Tuning a minibinder against a DJ-1_PfpI domain

The surface this binder covers is an exposed β-strand flanked by helices, largely nonpolar but with charged residues around its rim. It belongs to a DJ-1_PfpI domain-containing protein from Ecdysozoa, and the binder is a 63-residue miniprotein.

Target sequence: MEEVELVQNGSKLMASSAKVGQILQEQESAGRLIAAICAAPIALKSHGIAKNNKVTSHPCVKKEMEDGGYHYSEERVVHDGSVVTSRGPGTAHEFGVKLVEILKGKDKAEEVKKPMILNF

Starting binder: QEEIVEEAEVEEGGKSLSMYIFDGFAFLRYRDDDDDVLVIEPSKFRPLLRHLYHFFRHVLIRQ

The binder's fourth strand pairs with the target's strand from Leu33 to Ile37. On one side, its second and third strands reach toward the target's Val20 and Ala40; on the other, its helix lies across the target's Phe95, Gly96 and Val100. Every structure and binding outcome here is a computed prediction, with no experimental measurement behind it. Each trial mutates the best binder so far, called the parent, and is compared with it.

Trial 1. Think of F27R/I40V as a predicted downgrade to binding. In the third strand, the binder's Phe27 rests on the target's Val20, whereas arginine only grazes the target's Ile23. In the fourth, Val40 keeps the backbone hydrogen bonds of Ile40 but no longer reaches the target's Leu24. Both mutations give up nonpolar contact, so either could be responsible.

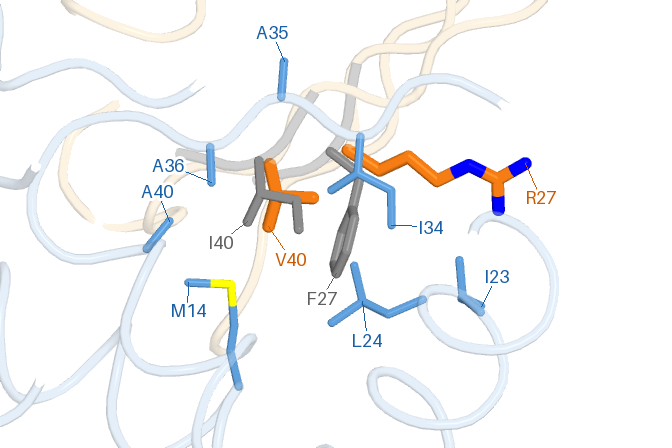
F27R/I40V near the target's Ile23, Leu24 and Ala40, with old side chains in gray, new ones in orange and target residues in blue. In every panel, a dashed line is a polar contact in that particular model; the discussion ignores those that don't recur across predictions.

Trial 2. In the E3G/V59L variant, the modelled bond with the target is about as strong as in the parent. Binder position 3, in a loop, has no stable contact either way. In the helix, Leu59 covers the target's Val100 and Val112 as Val59 does, while the binder's Phe55 loses touch with both. The larger side chain may simply redistribute the packing. The parent stays.

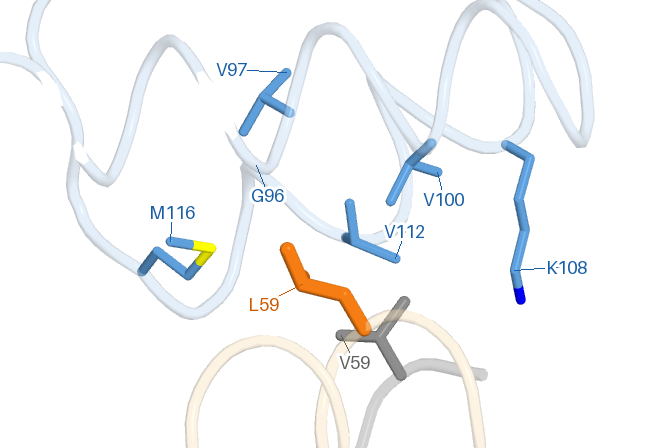
V59L beside the target's Val100 and Val112.

Trial 3. When introduced into this binder, F55I/F56M is predicted to impair binding. The binder's Phe55 spans the target's Gly96, Val100, Val112 and Met116, but isoleucine keeps only Met116. Its Phe56 lies against the target's Gly96 and Leu99, while methionine finds no lasting contact. Glycine leaves a flat patch on a helix, which broad rings probably cover better than these replacements.

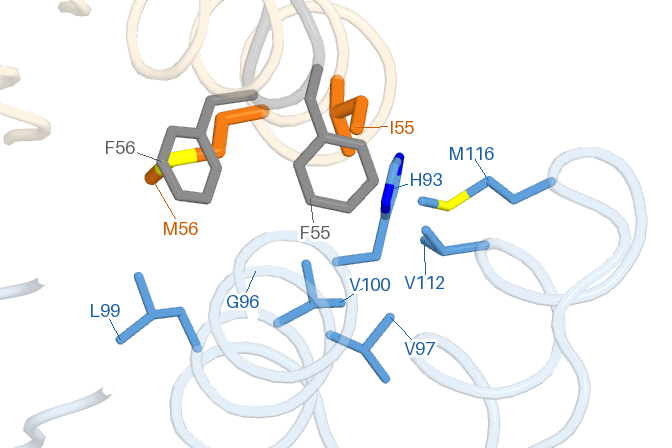
F55I/F56M facing the target's Gly96, Leu99, Val100, Val112 and Met116.

Trial 4. With E3D/F56T in place, the target is predicted to be engaged far worse than by the parent. Binder residue 3 remains without stable contacts, while Thr56 gives up the packing against the target's Gly96 and Leu99. Threonine is short, polar and a poor helix former, which makes it the likelier cause.

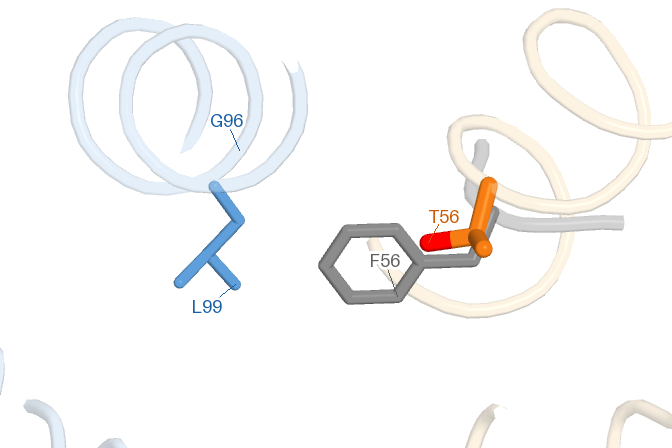
F56T opposite the target's Gly96 and Leu99.

Trial 5. Think of F22E as roughly neutral for predicted binding. In the second strand, the binder's Phe22 touches the target's Ser16, Lys19 and Val20. Glutamate keeps only Lys19 but forms a salt bridge with it, so a charge pair seems to make up for the lost packing. The mutation is not carried forward.

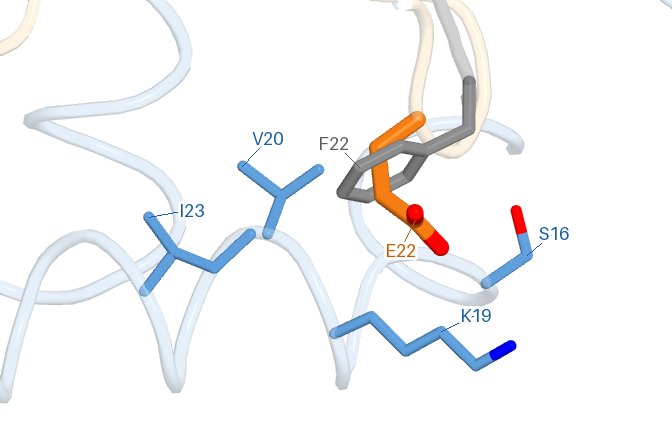
F22E beside the target's Ser16, Lys19 and Val20.

Trial 6. In the I40A variant, the computed bond with the target is weaker than in the parent. The binder's backbone still hydrogen-bonds to the target's Ala35 and Ile37, but the side chain no longer reaches the target's Leu24 or Ala40. This single mutation suggests that strand pairing needs the support of a bulky nonpolar side chain here, consistent with the valine result in trial 1.

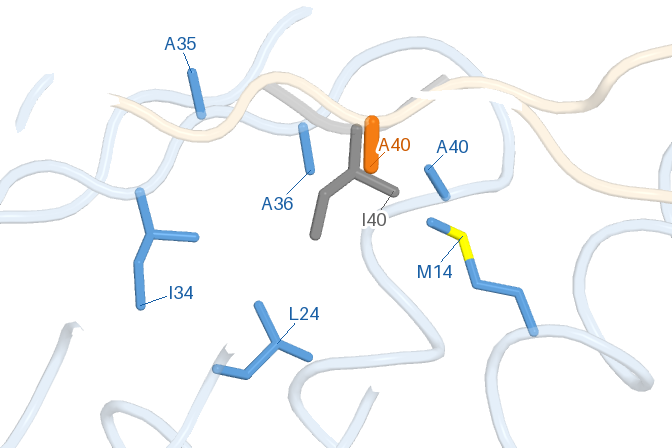
I40A among the target's Leu24, Ala35 and Ala40.

Trial 7. When introduced into this binder, E3R/D23E has little effect on predicted binding. Arg3 gains no stable contact. In the loop after the binder's second strand, Glu23 keeps the contact that Asp23 makes with the target's Val20 and exchanges the target's Ser16 for Ser17. A longer acid appears to fit this partly polar spot about equally well, and the parent is unchanged.

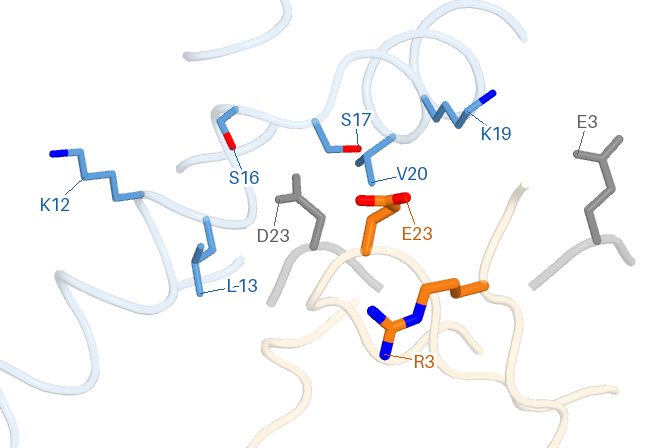
E3R/D23E with the target's Ser16, Ser17, Lys19 and Val20.

Trial 8. With E3D in place, the target is predicted to be engaged better than by the parent. Neither glutamate nor aspartate at this binder position touches the target consistently, so the contacts do not explain the gain. The result does point to F56T as the damaging mutation in trial 4. The E3D variant becomes the parent.

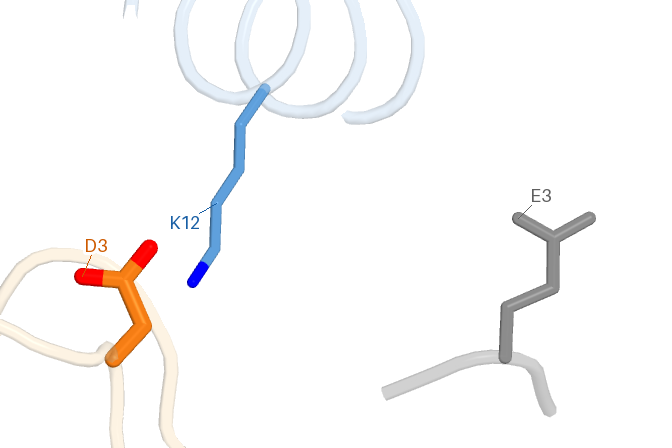
E3D near the target's Lys12, with the old binder superposed on the new pose.

Trial 9. Think of F25A/I40P as a large predicted downgrade to binding. The variant cannot be placed on the target with confidence. In the parent, the binder's Phe25 and Ile40 both touch the target's Ala40, and Ile40 also takes part in strand pairing. Alanine removes a ring, and proline lacks the backbone NH that pairing uses. Both are plausible causes, and the trial does not separate them.

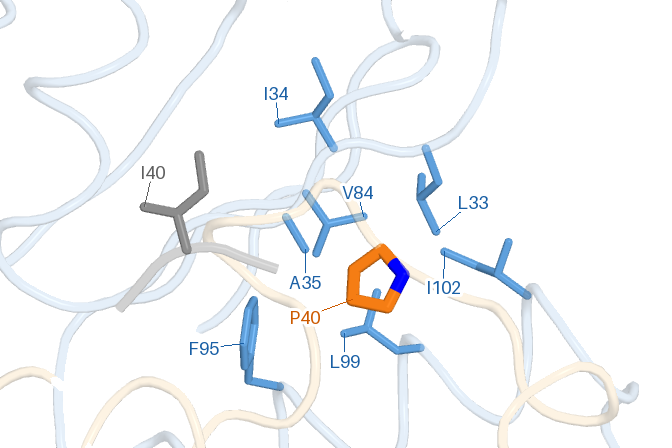
I40P overlaid on the parent's pose, with the target's Leu33, Ile34 and Ala35.

Trial 10. In the F27Y/F56A variant, the bond with the target is expected to be far weaker than in the parent. Again, no reliable pose emerges. Tyrosine adds a hydroxyl to the binder ring that meets the target's Val20, while alanine removes the ring covering the target's Gly96 and Leu99. Trials 3 and 4 cast suspicion on the loss of Phe56, though Tyr27 may contribute.

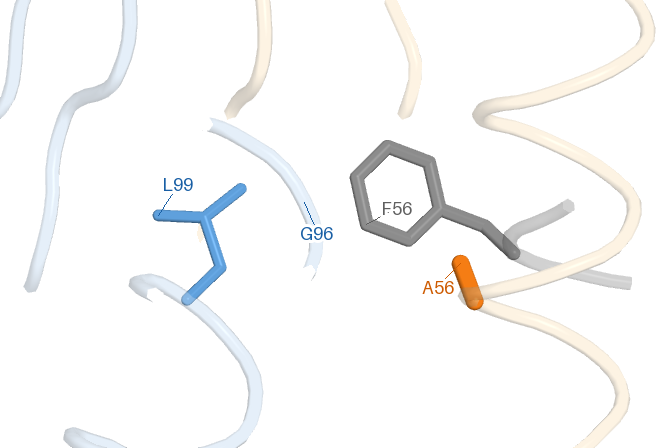
F56A with the target's Gly96 and Leu99.

Trial 11. When introduced into this binder, V39I/E41A improves predicted binding. Both positions lie in the fourth strand. The binder's Ile39 keeps valine's contacts with the target's Ala35 and Phe95 and extends to Leu99. Its Ala41, like the glutamate, only skims the target's Ile37 and Ala40. The pose also shifts, and the binder's Asp36 gains a hydrogen bond to the target's Gln27. Fuller nonpolar packing, removal of a charge or both may help. This variant is the new parent.

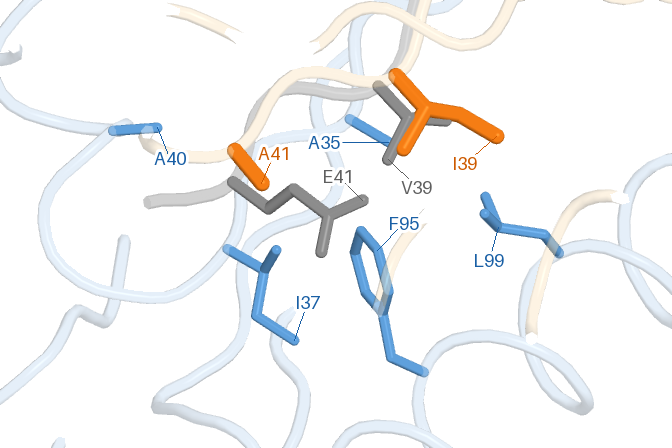
V39I/E41A beside the target's Ala35, Ile37, Ala40, Phe95 and Leu99.

Trial 12. With R29N/P42Y in place, the modelled target is engaged about as well as by the parent. The binder's third strand loses the hydrogen bond from Arg29 to the target's Gln27. In its fourth strand, Pro42 touches the target's Cys38 and Ala39, whereas tyrosine meets Met14, Ala39 and Ala40. Gains and losses may cancel, or both may be small. Neither mutation is kept.

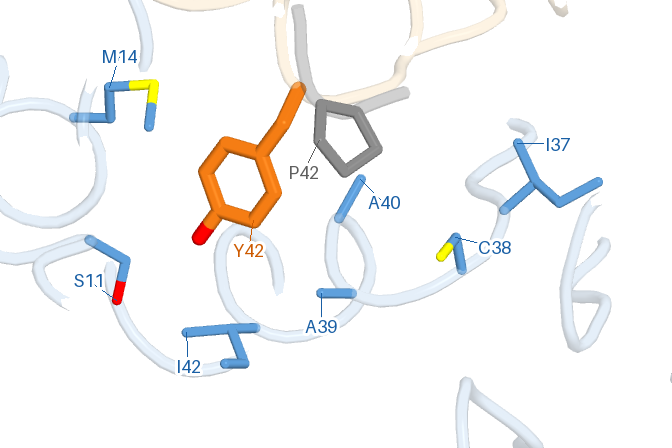
P42Y near the target's Met14, Cys38, Ala39 and Ala40.

Trial 13. Think of D35H/V37L as a predicted upgrade to binding. At the start of the binder's fourth strand, His35 retains aspartate's contact with the target's Leu103 and adds a hydrogen bond to its backbone. Histidine can donate such a bond, which a charged aspartate cannot. The binder's Leu37 stays against the target's Leu33 and trades Leu103 for Leu99, while the binder's Asp36 gains backbone pairing with Leu33. The strand seems better seated, although the credit cannot be divided. Both mutations enter the parent.

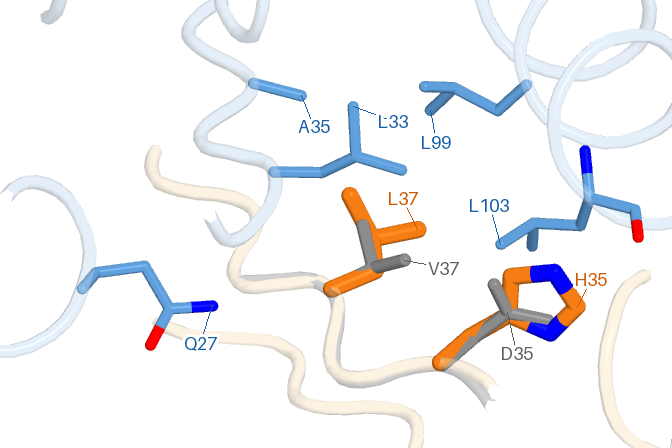
D35H/V37L beside the target's Leu33, Leu99 and Leu103.

Trial 14. In the L48I/F55L variant, the computed bond with the target is about as strong as in the parent. In the binder's helix, Ile48 keeps the target's Pro89 and Ala92 but loses Ile37. Leu55 retains only the target's Val112 from the broad footprint of Phe55, while the binder's Val59 picks up the target's Lys108. The contacts do not explain why so much lost packing costs so little, but a ring at position 55 appears dispensable here. The parent stays.

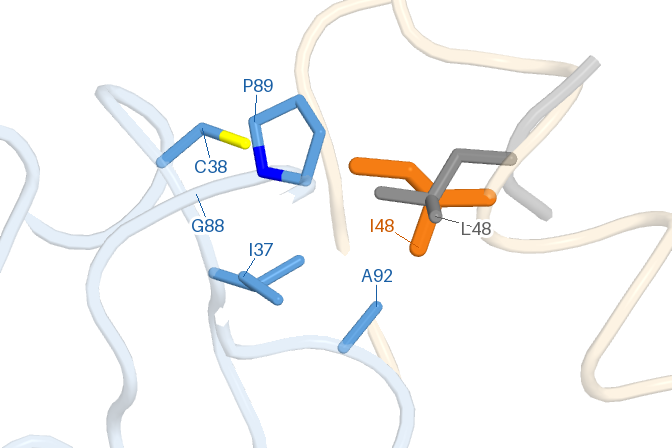
L48I facing the target's Ile37, Pro89 and Ala92.

Trial 15. When introduced into this binder, V5R/Y53F leaves predicted binding essentially unchanged. Neither binder position, one in the first strand and one in the helix, has a persistent target contact before or after, which probably explains the tolerance. The binder's Phe27 slips off the target's Val20 without an evident net cost. The pair is not retained.

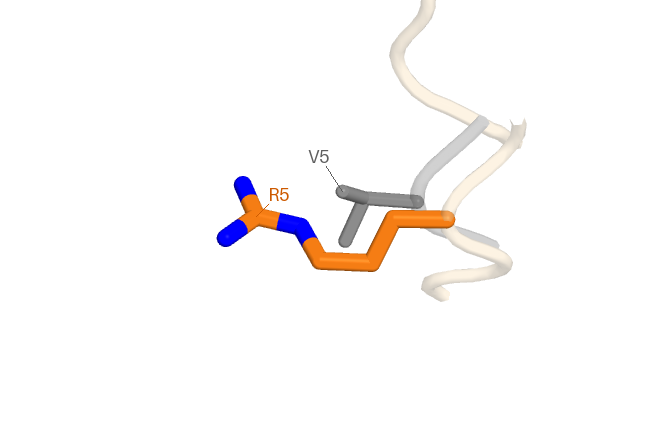
V5R, with no target residue near enough to be drawn.

Trial 16. With D23L in place, the target is predicted to be engaged worse than by the parent. The binder's Asp23 now hydrogen-bonds to the target's Ser17. Leucine cannot do so, and only brushes the target's Ser17, Lys19 and Val20. Since glutamate was tolerated in trial 7, this loop position seems to prefer a polar, perhaps specifically acidic, side chain.

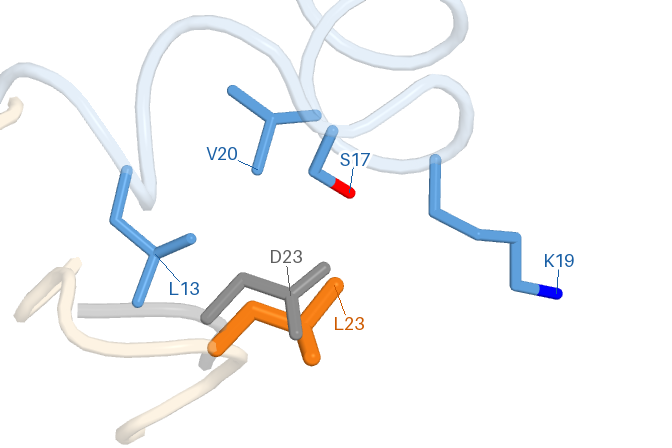
D23L near the target's Ser17, Lys19 and Val20.

Trial 17. Think of L48I alone as close to neutral for predicted binding. The binder's Leu48 touches the target's Ile37, Pro89 and Ala92, while isoleucine holds only Pro89. A nonpolar residue of this size apparently suffices despite the smaller footprint. Read with trial 14, this suggests that F55L is also roughly neutral. The parent keeps Leu48.

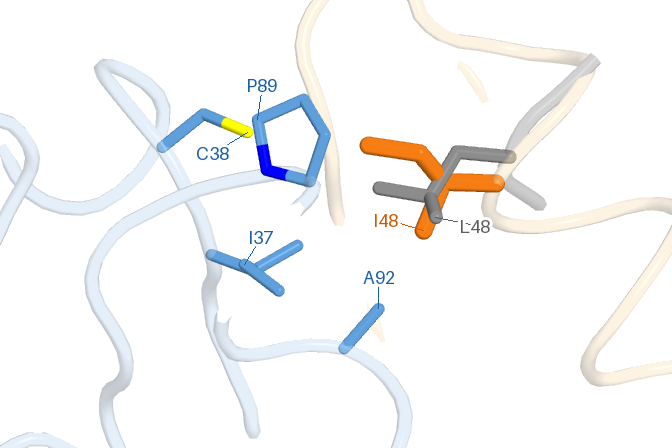
L48I with the target's Ile37, Cys38, Pro89 and Ala92.

Trial 18. In the F25W/L60Q variant, the modelled bond with the target is weaker than in the parent. The binder's Trp25 keeps phenylalanine's contacts with the target's Val20, Ala40 and Ala43 and adds Ala39, but the binder's Pro42 loses the target's Ala40. In the helix, Gln60 gives up the contact of Leu60 with the target's Lys104. Crowding by the larger ring, the loss of leucine's packing or both could account for the decline.

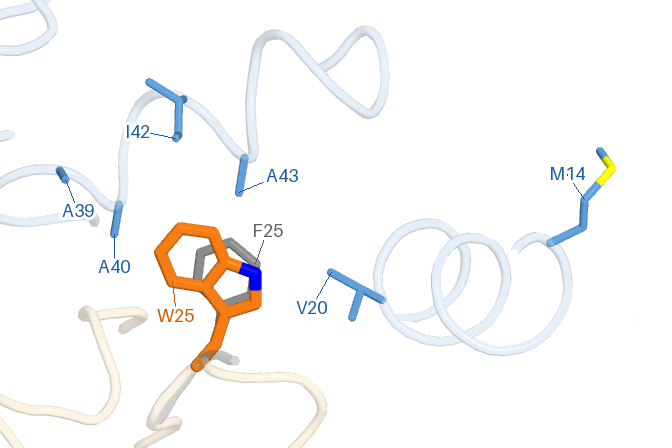
F25W among the target's Val20, Ala39, Ala40 and Ala43.

The best design overall is the parent from trial 13, carrying E3D/D35H/V37L/V39I/E41A. It is predicted to bind far better than the starting binder, with a confidently modelled interface.

Final binder: QEDIVEEAEVEEGGKSLSMYIFDGFAFLRYRDDDHDLLIIAPSKFRPLLRHLYHFFRHVLIRQ

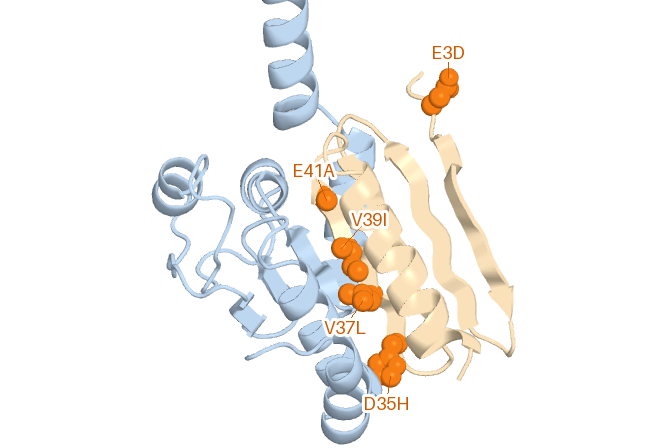
The final complex, with the target in pale blue, the binder in pale orange and side chains that differ from the start as orange spheres.

For this target, the predictions favor a binder strand whose residues 36, 38 and 40 pair with the backbone of the target's Leu33, Ala35 and Ile37, backed by sizeable nonpolar side chains. Binder position 40 does best with isoleucine. Leu37 and Ile39 reach toward the target's Leu99, and each was favored as part of a pair, with His35 and Ala41 respectively. In the binder's helix, the predictions favor Phe56 over the target's Gly96 and Leu99, while positions 48, 55 and 59 accept some nonpolar alternatives.

At the edges, they favor an acid at binder position 23 near the target's Ser17, a hydrogen-bond donor at 35 for the backbone of the target's Leu103, and, for reasons the contacts leave open, aspartate at 3. They argue against shrinking the binder's Ile40, putting proline in the paired strand, replacing Phe56 with a nonaromatic residue or making position 23 hydrophobic. The binder's Phe25, Phe27 and Leu60 are safest left alone, although each was changed only alongside another mutation.